# Nanobody substitutions against a RelE/ParE family toxin

The target is a type II toxin-antitoxin system RelE/ParE family toxin from an unclassified Novosphingobium.

Target sequence: MPSFRITVAARYDLADIDDYSVERFGEEAAEAYARGLTEAFLFLTRYPLSGRLRPELPADTRCKTYRSHLIFYRFTDDTVFIQRILHHSQDAAAHLRP

Starting nanobody, numbered sequentially along the chain: QVQLQESGGGLVQAGGSLRLSCTVSGRTSSVRIMGWFRQAAGKGREFVAAMRVAAGSTYHTDSVKGRFTISKDSAKNTMYLQMNSLKPEDTAVYYCAHSRVAVILLFADEYDNWGQGTQVTVSS

Backbone model:
């Protein structure tokens, strides 16, 4: 059964997004955003090749948009690995370099 | 800094019901997601259910969907797992856990702190 895992770096990204969303837009908006992100991760477990392949990034990284953020992930052994979740204005290469 | 305490486990016959409780104390502002896991003898901790603490979304693993319901009482800082139509296969130590991450986490190593566990035994 396909599943997703979230890297330590991505968990920090999610915490930052939630803190910002609560502070700027309140708890209800932050809840809706976090629920939407969860649904996006579940969608990727069903359609793991749906994200755009980013050949300039390491390890066959794919990218899928969710609202103002980009979900960077890879897929192997029926598991989606959520690598980073970056605002679309951020430099992906700088944040995904080993 | 966050303490979790499970209660409500016990021995029950197949088809019966139990309600587990998880009381949270300490720095509760860092608790965004709470989850239930279970560990059968000789196995790892497996995801059962989770919820956003801010009265948000819930998620249940397929094997318990329709039989188990996760809920909370915010006034008491307590999360519940209502377990109905229990089967011998549900026998396990049940753990609650929390995370500062606001999205649902499916694996035990993604959670920050854990309770000590409560035994649920379902006899046939």
């Amino acid at each position: 059964m396909p599943s997703f895992r979230i890297t330590v770096a991505a968990r920090y990204d999610l915490a930052d997004i939630d803190d910002y969303s609560v502070e700027r837009f309140g708890e209800e908006a932050a809840e809706a955003y976090a629920r939407g992100l969860t649904e996006a991760f579940l969608f990727l477990t069903r359609y793991p090749l749906s994200g755009r392949l980013r050949p300039e990034l390491p390890a066959d990284t794919r990218c899928k948009t969710y609202r103002s953020h980009l979900i960077f992930y890879r897929f192997t052994d029926d598991t989606v690995f959520i690598q980073r979740i970056l605002h679309h204005s951020q430099d992906a290469a700088a944040h995904l370099r080993p | 800094q966050v303490q979790l305490q499970e209660s409500g486990g016990g021995l029950v016959q197949a088809g019966g019901s139990l309600r587990l409780s998880c009381t949270v104390s300490g720095r509760t502002s860092s608790v965004r997601i709470m989850g239930w896991f279970r560990q059968a003898a000789g196995k790892g901790r497996e995801f059962v259910a989770a919820m956003r603490v801010a009265a948000g979304s819930t998620y249940h693993t397929d094997s318990v969907k329709g039989r188990f319901t996760i809920s909370k009482d915010s006034a008491k800082n307590t999360m519940y797992l209502q377990m109905n139509s229990l089967k011998p296969e549900d026998t396990a130590v049940y753990y609650c856990a929390h995370s500062r991450v606001a999205v649902i986490l499916l694996f035990a190593d993604e959670y920050d702190n854990w309770g000590q566990g409560t035994q649920v035994t379902v006899s046939s």

Nothing here is measured: the structures and the effects on binding all come from computational prediction.

## CDR2 and the target's helical face

What does Y to D at position 59, in the binder's CDR2, do?

Prediction: Predicted affinity is lower. Y59 rests against target L42, whereas aspartate finds no stable partner, and some CDR3 packing also disappears. A short, charged side chain probably suits this hydrophobic spot poorly, and Y59 stays.

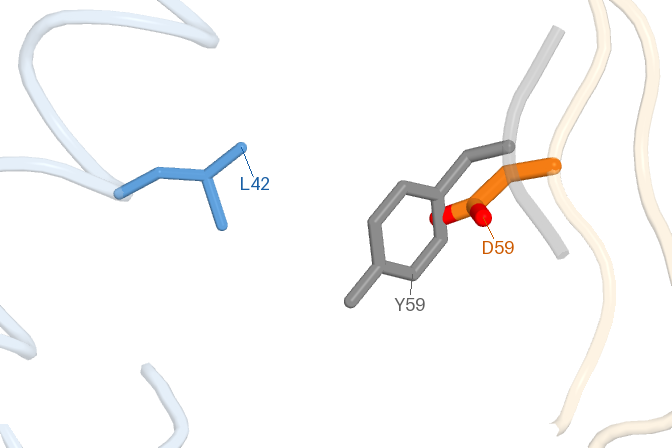
Y to D at position 59, with the old side chain gray, the new one orange and target L42 blue. These views use one predicted model apiece and draw its polar contacts as dashes; the text follows the consensus of the predictions, so the two can differ.

How does S to Q at position 57, also in CDR2, fare?

Prediction: Predicted affinity is essentially unchanged. Serine only grazes target E31 and R35. The longer glutamine lies against R35 without evident benefit, so the working design keeps S57.

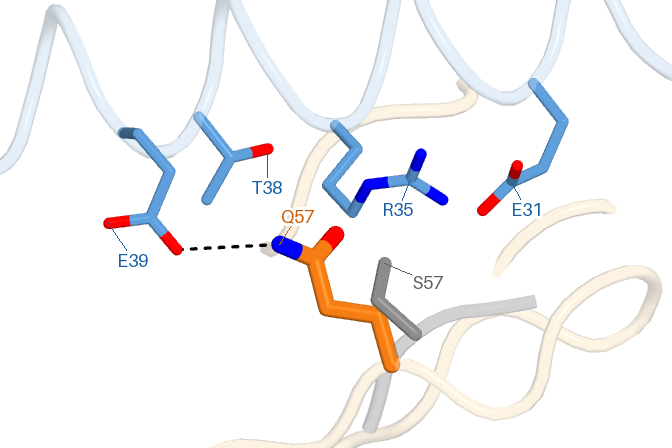
S to Q at position 57, with target E31, R35, T38 and E39.

## Around the acidic patch

What follows from R to N at position 32 in CDR1, together with D to T at position 109 in CDR3?

Prediction: Predicted affinity is much lower, and the variant cannot be placed reliably on the target. In the working design, R32 forms salt bridges with target D18 and E27, and D109 forms one with target R5. Losing these charge pairs may explain the drop, though neither substitution is isolated. Both are discarded.

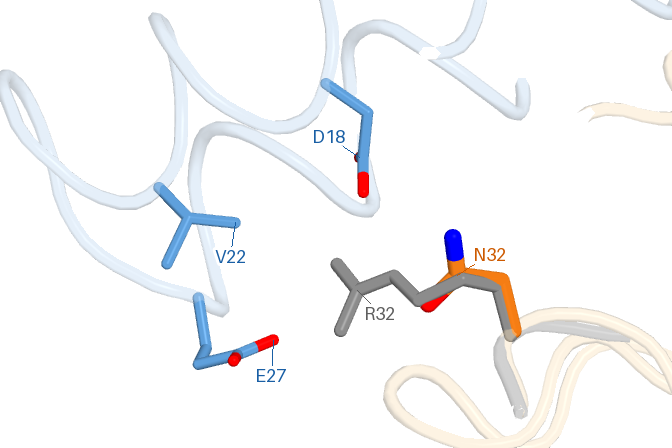
R to N at position 32, overlaid on the earlier design's pose, with target D18, V22 and E27.

What about A to R at position 102 in CDR3?

Prediction: Predicted affinity is higher, and R102 enters the working design. Alanine scarcely reaches target D18 and A34. Arginine lies along target D18, A30 and A34 and forms salt bridges with D18, E27 and E31. Its length and positive charge appear well matched to this acidic cluster.

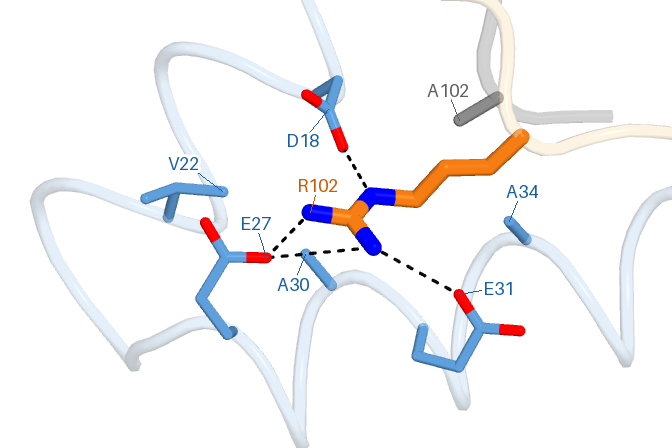
A to R at position 102, with target D18, V22, E27, A30, E31 and A34.

## The N-terminal strand and neighboring helices

What happens with R to N at position 52 in CDR2, plus F to Y at position 107 in CDR3?

Prediction: This step leaves predicted affinity about level. R52 has a salt bridge with target E31 and also contacts A34, R35 and T38, while asparagine offers only a hydrogen bond to E31. Tyrosine preserves the packing against target S3, F4 and R5 and adds a hydrogen bond to S3. A loss and a gain may cancel, and neither substitution is kept.

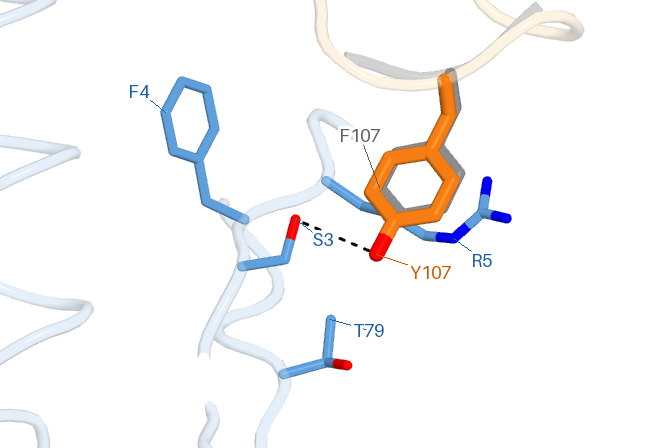
F to Y at position 107, with target S3, F4, R5 and T79.

How does CDR3 respond to I to T at position 104 with D to G at position 109?

Prediction: The pair gives much lower predicted affinity and no trustworthy binding geometry, so it is dropped. I104 contacts target T38 through packing and a backbone hydrogen bond, and D109 pairs with target R5. Threonine offers less hydrophobic surface, while glycine removes a charge and adds flexibility. Either could be responsible.

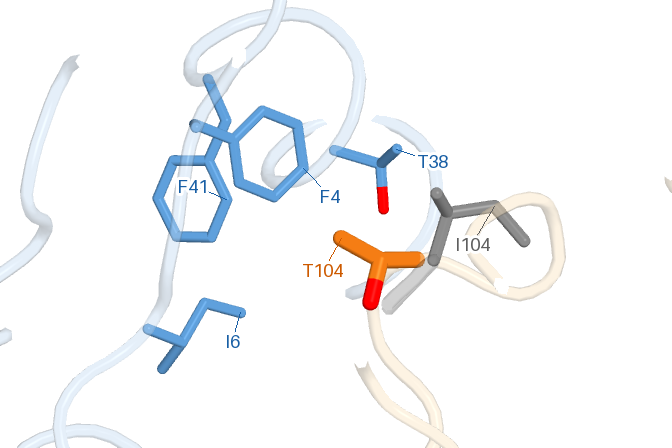
I to T at position 104, with target F4, I6, T38 and F41.

What is the effect of L to N at position 106 in CDR3?

Prediction: Predicted affinity is far lower. Leucine sits against target F4, but asparagine holds no lasting contact. A polar amide is probably a poor partner for that aromatic ring, and L106 remains.

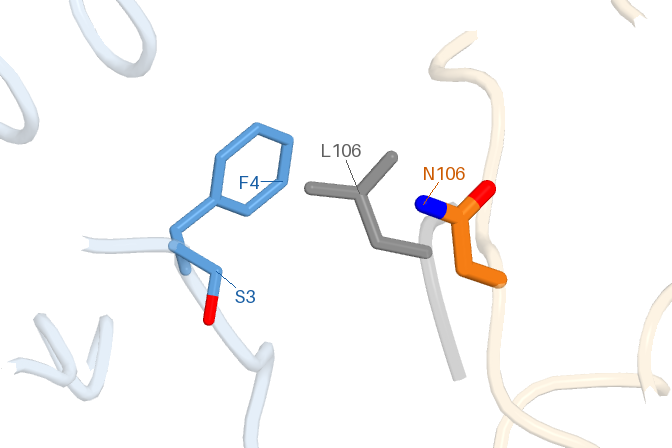
L to N at position 106, with target S3 and F4.

What does Y to F at position 59 in CDR2 do?

Prediction: There is no clear change in predicted affinity, and Y59 is retained. Phenylalanine gives up target T38 but still covers L42. Set beside the aspartate result, this suggests that the ring matters more than its hydroxyl.

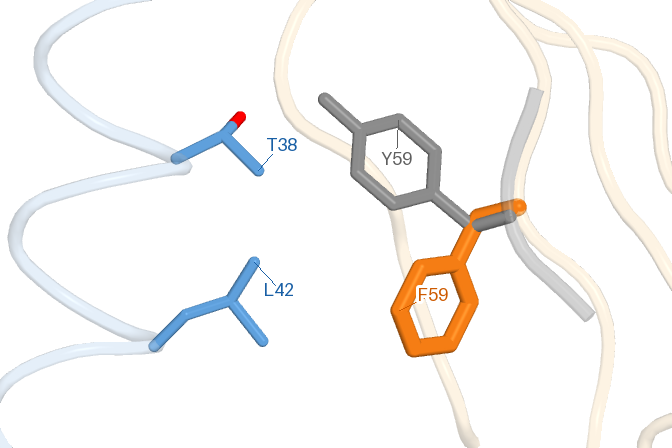
Y to F at position 59, with target T38 and L42.

How does A to I at position 55 in CDR2 fare?

Prediction: Predicted affinity comes out lower, so A55 stays. Isoleucine keeps alanine's contact with target E31 and also reaches R35. However, binder R52 loses its hydrogen bond to the target E31 backbone, and binder R52 and V103 both lose target A34. The added bulk may disturb its neighbors.

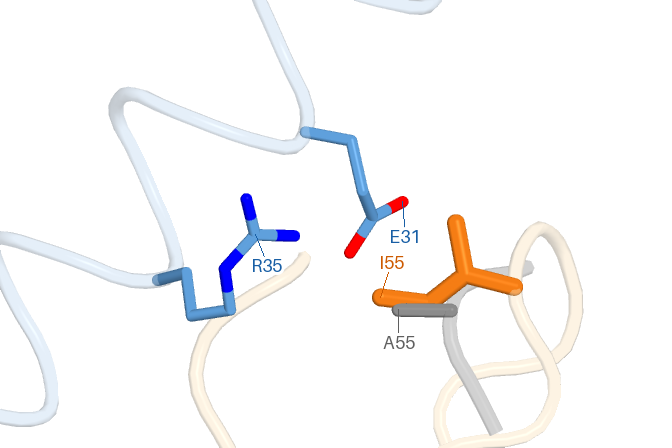
A to I at position 55, with target E31 and R35.

What follows from E to M at position 110 in CDR3?

Prediction: Predicted affinity is much lower, and the binder shifts on the target. E110 hydrogen-bonds to the backbone of target I6 and leans on R11. Methionine touches target I6 and L14 but lacks that bond, which may help hold the loop in place. The working design keeps E110.

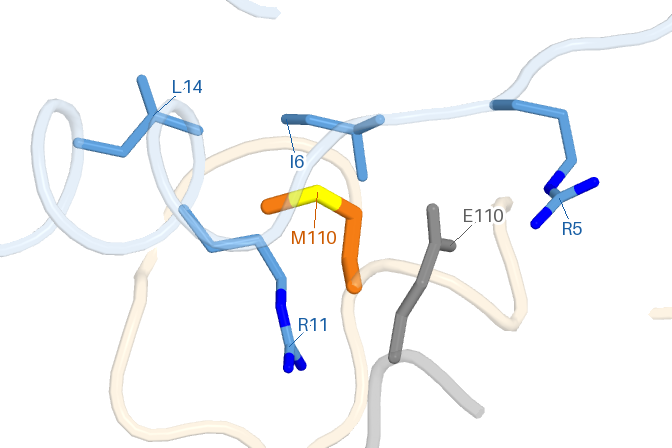
E to M at position 110, with target R5, I6, R11 and L14.

What about L to A at position 106?

Prediction: Alanine gives lower predicted affinity and is not adopted. Leucine's contact with target F4 vanishes, and alanine finds no replacement. Being nonpolar seems insufficient here without the length to reach the strand.

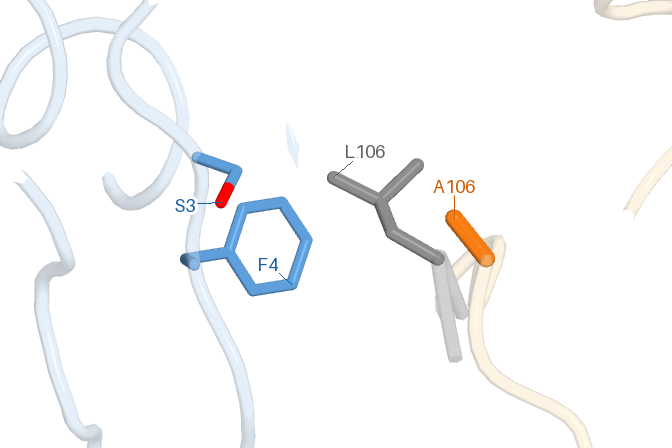
L to A at position 106, with target S3 and F4.

What happens next door, with L to I at position 105?

Prediction: Predicted affinity is lower, so L105 remains. Both side chains merely brush target I6, while binder E110 trades packing against target R11 for a salt bridge with R5. These contacts do not clearly explain the loss.

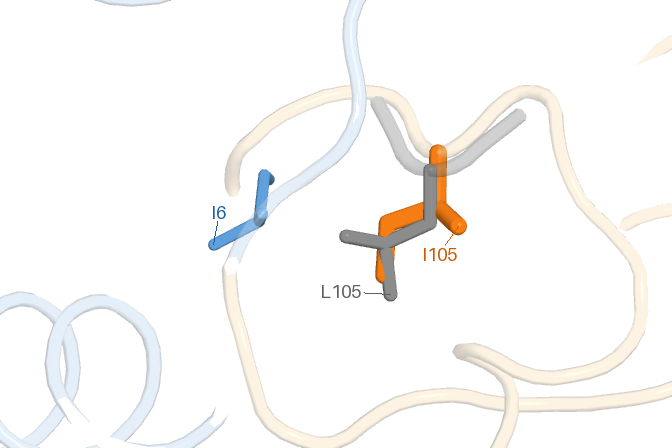
L to I at position 105, with target I6.

What is the effect of L to P at position 106?

Prediction: Predicted affinity is far lower, and the binder's placement becomes uncertain. Proline replaces the leucine that meets target F4 and also constrains the backbone, which could distort CDR3. It is discarded.

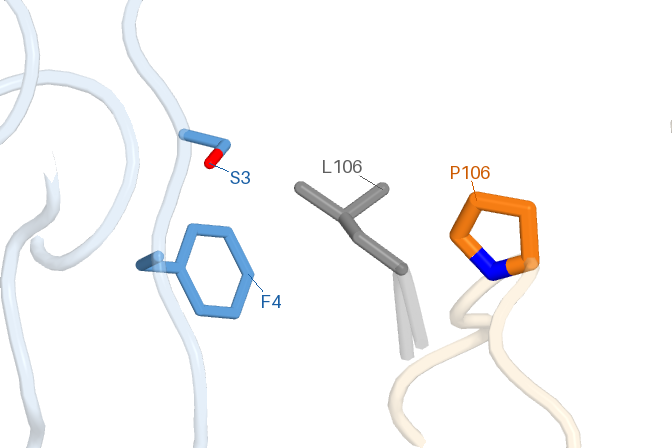
L to P at position 106, with target S3 and F4.

How does F to H at position 107 fare?

Prediction: Histidine gives higher predicted affinity and joins the working design. Phenylalanine simply lies across target S3, F4 and R5. Histidine still rests on R5 and hydrogen-bonds to S3, R5 and the F4 backbone. A compact polar ring seems to make fuller use of this strand.

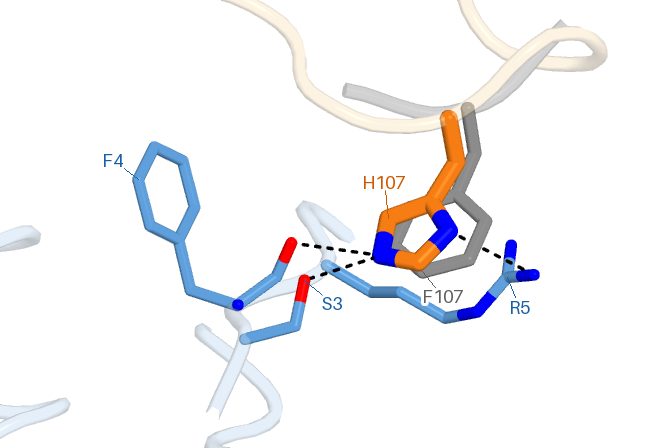
F to H at position 107, with target S3, F4 and R5.

## CDR3 and CDR2 across the helices

What does R to D at position 102 do?

Prediction: Predicted affinity is much lower, and the binder adopts a different pose. The salt bridges from position 102 to target D18, E27 and E31 are gone, and aspartate instead makes a backbone hydrogen bond to target T38. Repulsion from the acidic patch is a likely cause. R102 stays.

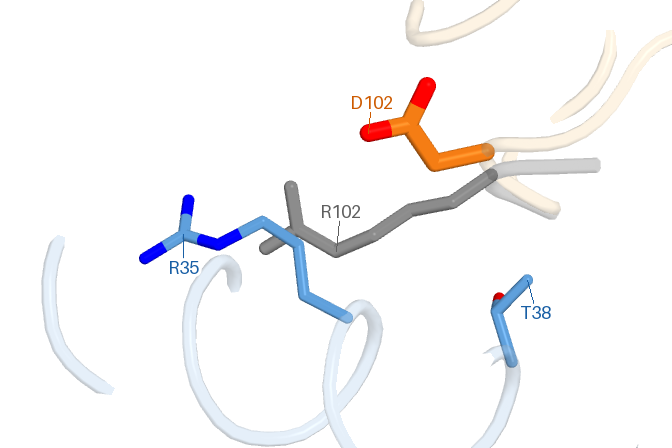
R to D at position 102, with the old binder overlaid on the new pose, beside target R35 and T38.

What follows from R to W at position 52 with L to I at position 106?

Prediction: Predicted affinity holds roughly steady, and the pair is not carried forward. Tryptophan lies against target E31, R35 and T38 without arginine's salt bridge, while binder A54, A55 and S57 gain hydrogen bonds. Isoleucine meets target S3 in place of F4. The new contacts may offset the lost ones, but the separate effects are unknown.

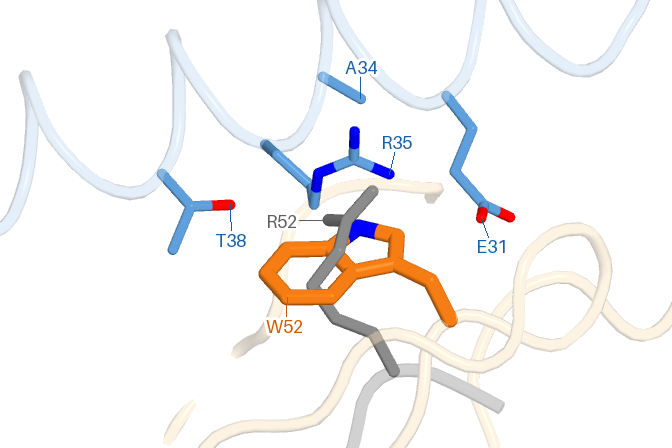
R to W at position 52, with target E31, A34, R35 and T38.

How does CDR3 respond to V to L at position 101 with I to L at position 104?

Prediction: Predicted affinity is much higher, and both substitutions are kept. V101 only skims target L14, whereas L101 packs against R11 and L14. L104 preserves isoleucine's packing and backbone hydrogen bond with target T38 and also reaches F4 and L42. Leucine branches farther from the backbone and probably fills these surfaces more completely, although this step cannot divide the credit between the positions.

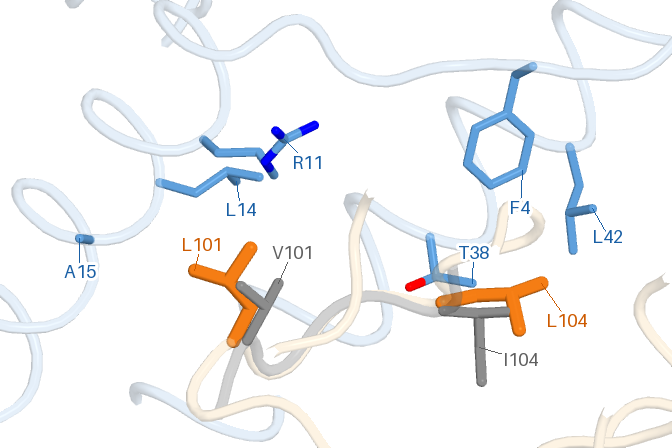
V to L at position 101 and I to L at position 104, with target F4, R11, L14, A15, T38 and L42.

## The whole interface

The best design carries L101, R102, L104 and H107. Its predicted affinity is much higher than that of the starting nanobody, and its interface is modelled with confidence.

Final sequence: QVQLQESGGGLVQAGGSLRLSCTVSGRTSSVRIMGWFRQAAGKGREFVAAMRVAAGSTYHTDSVKGRFTISKDSAKNTMYLQMNSLKPEDTAVYYCAHSRLRVLLLHADEYDNWGQGTQVTVSS

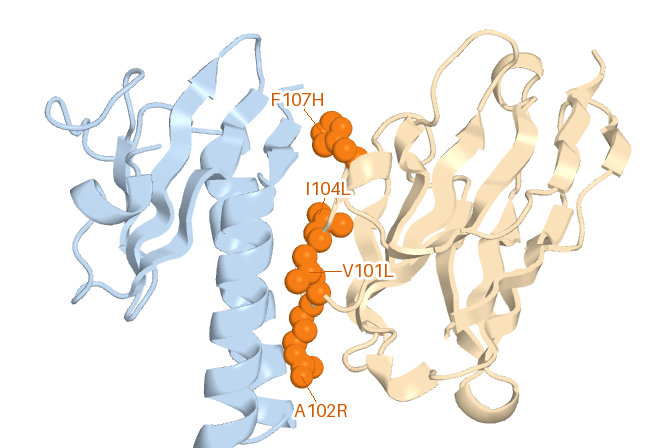
The final complex, with the target pale blue, the binder pale orange and the side chains that differ from the start as orange spheres.

The predictions favor an interface carried mainly by CDR3. Binder position 102 calls for a long, positive side chain facing target D18, E27 and E31. Around it belong hydrophobic residues with enough reach: the leucine pair at 101 and 104, V103 against target L14, A34 and F41, and L106 against target F4.

Along the target's strand, the predictions favor hydrogen bonding from binder H107 and E110. In CDR2, they favor an aromatic ring at 59 and a small residue at 55, while 57 and perhaps 52 are more tolerant. The salt bridges of binder R32 and D109 seem worth preserving, though that evidence comes only from paired substitutions.

The choices to avoid, all with lower predicted affinity, are aspartate at 59 or 102, methionine at 110, isoleucine at 55 or 105, and asparagine, alanine or proline at 106.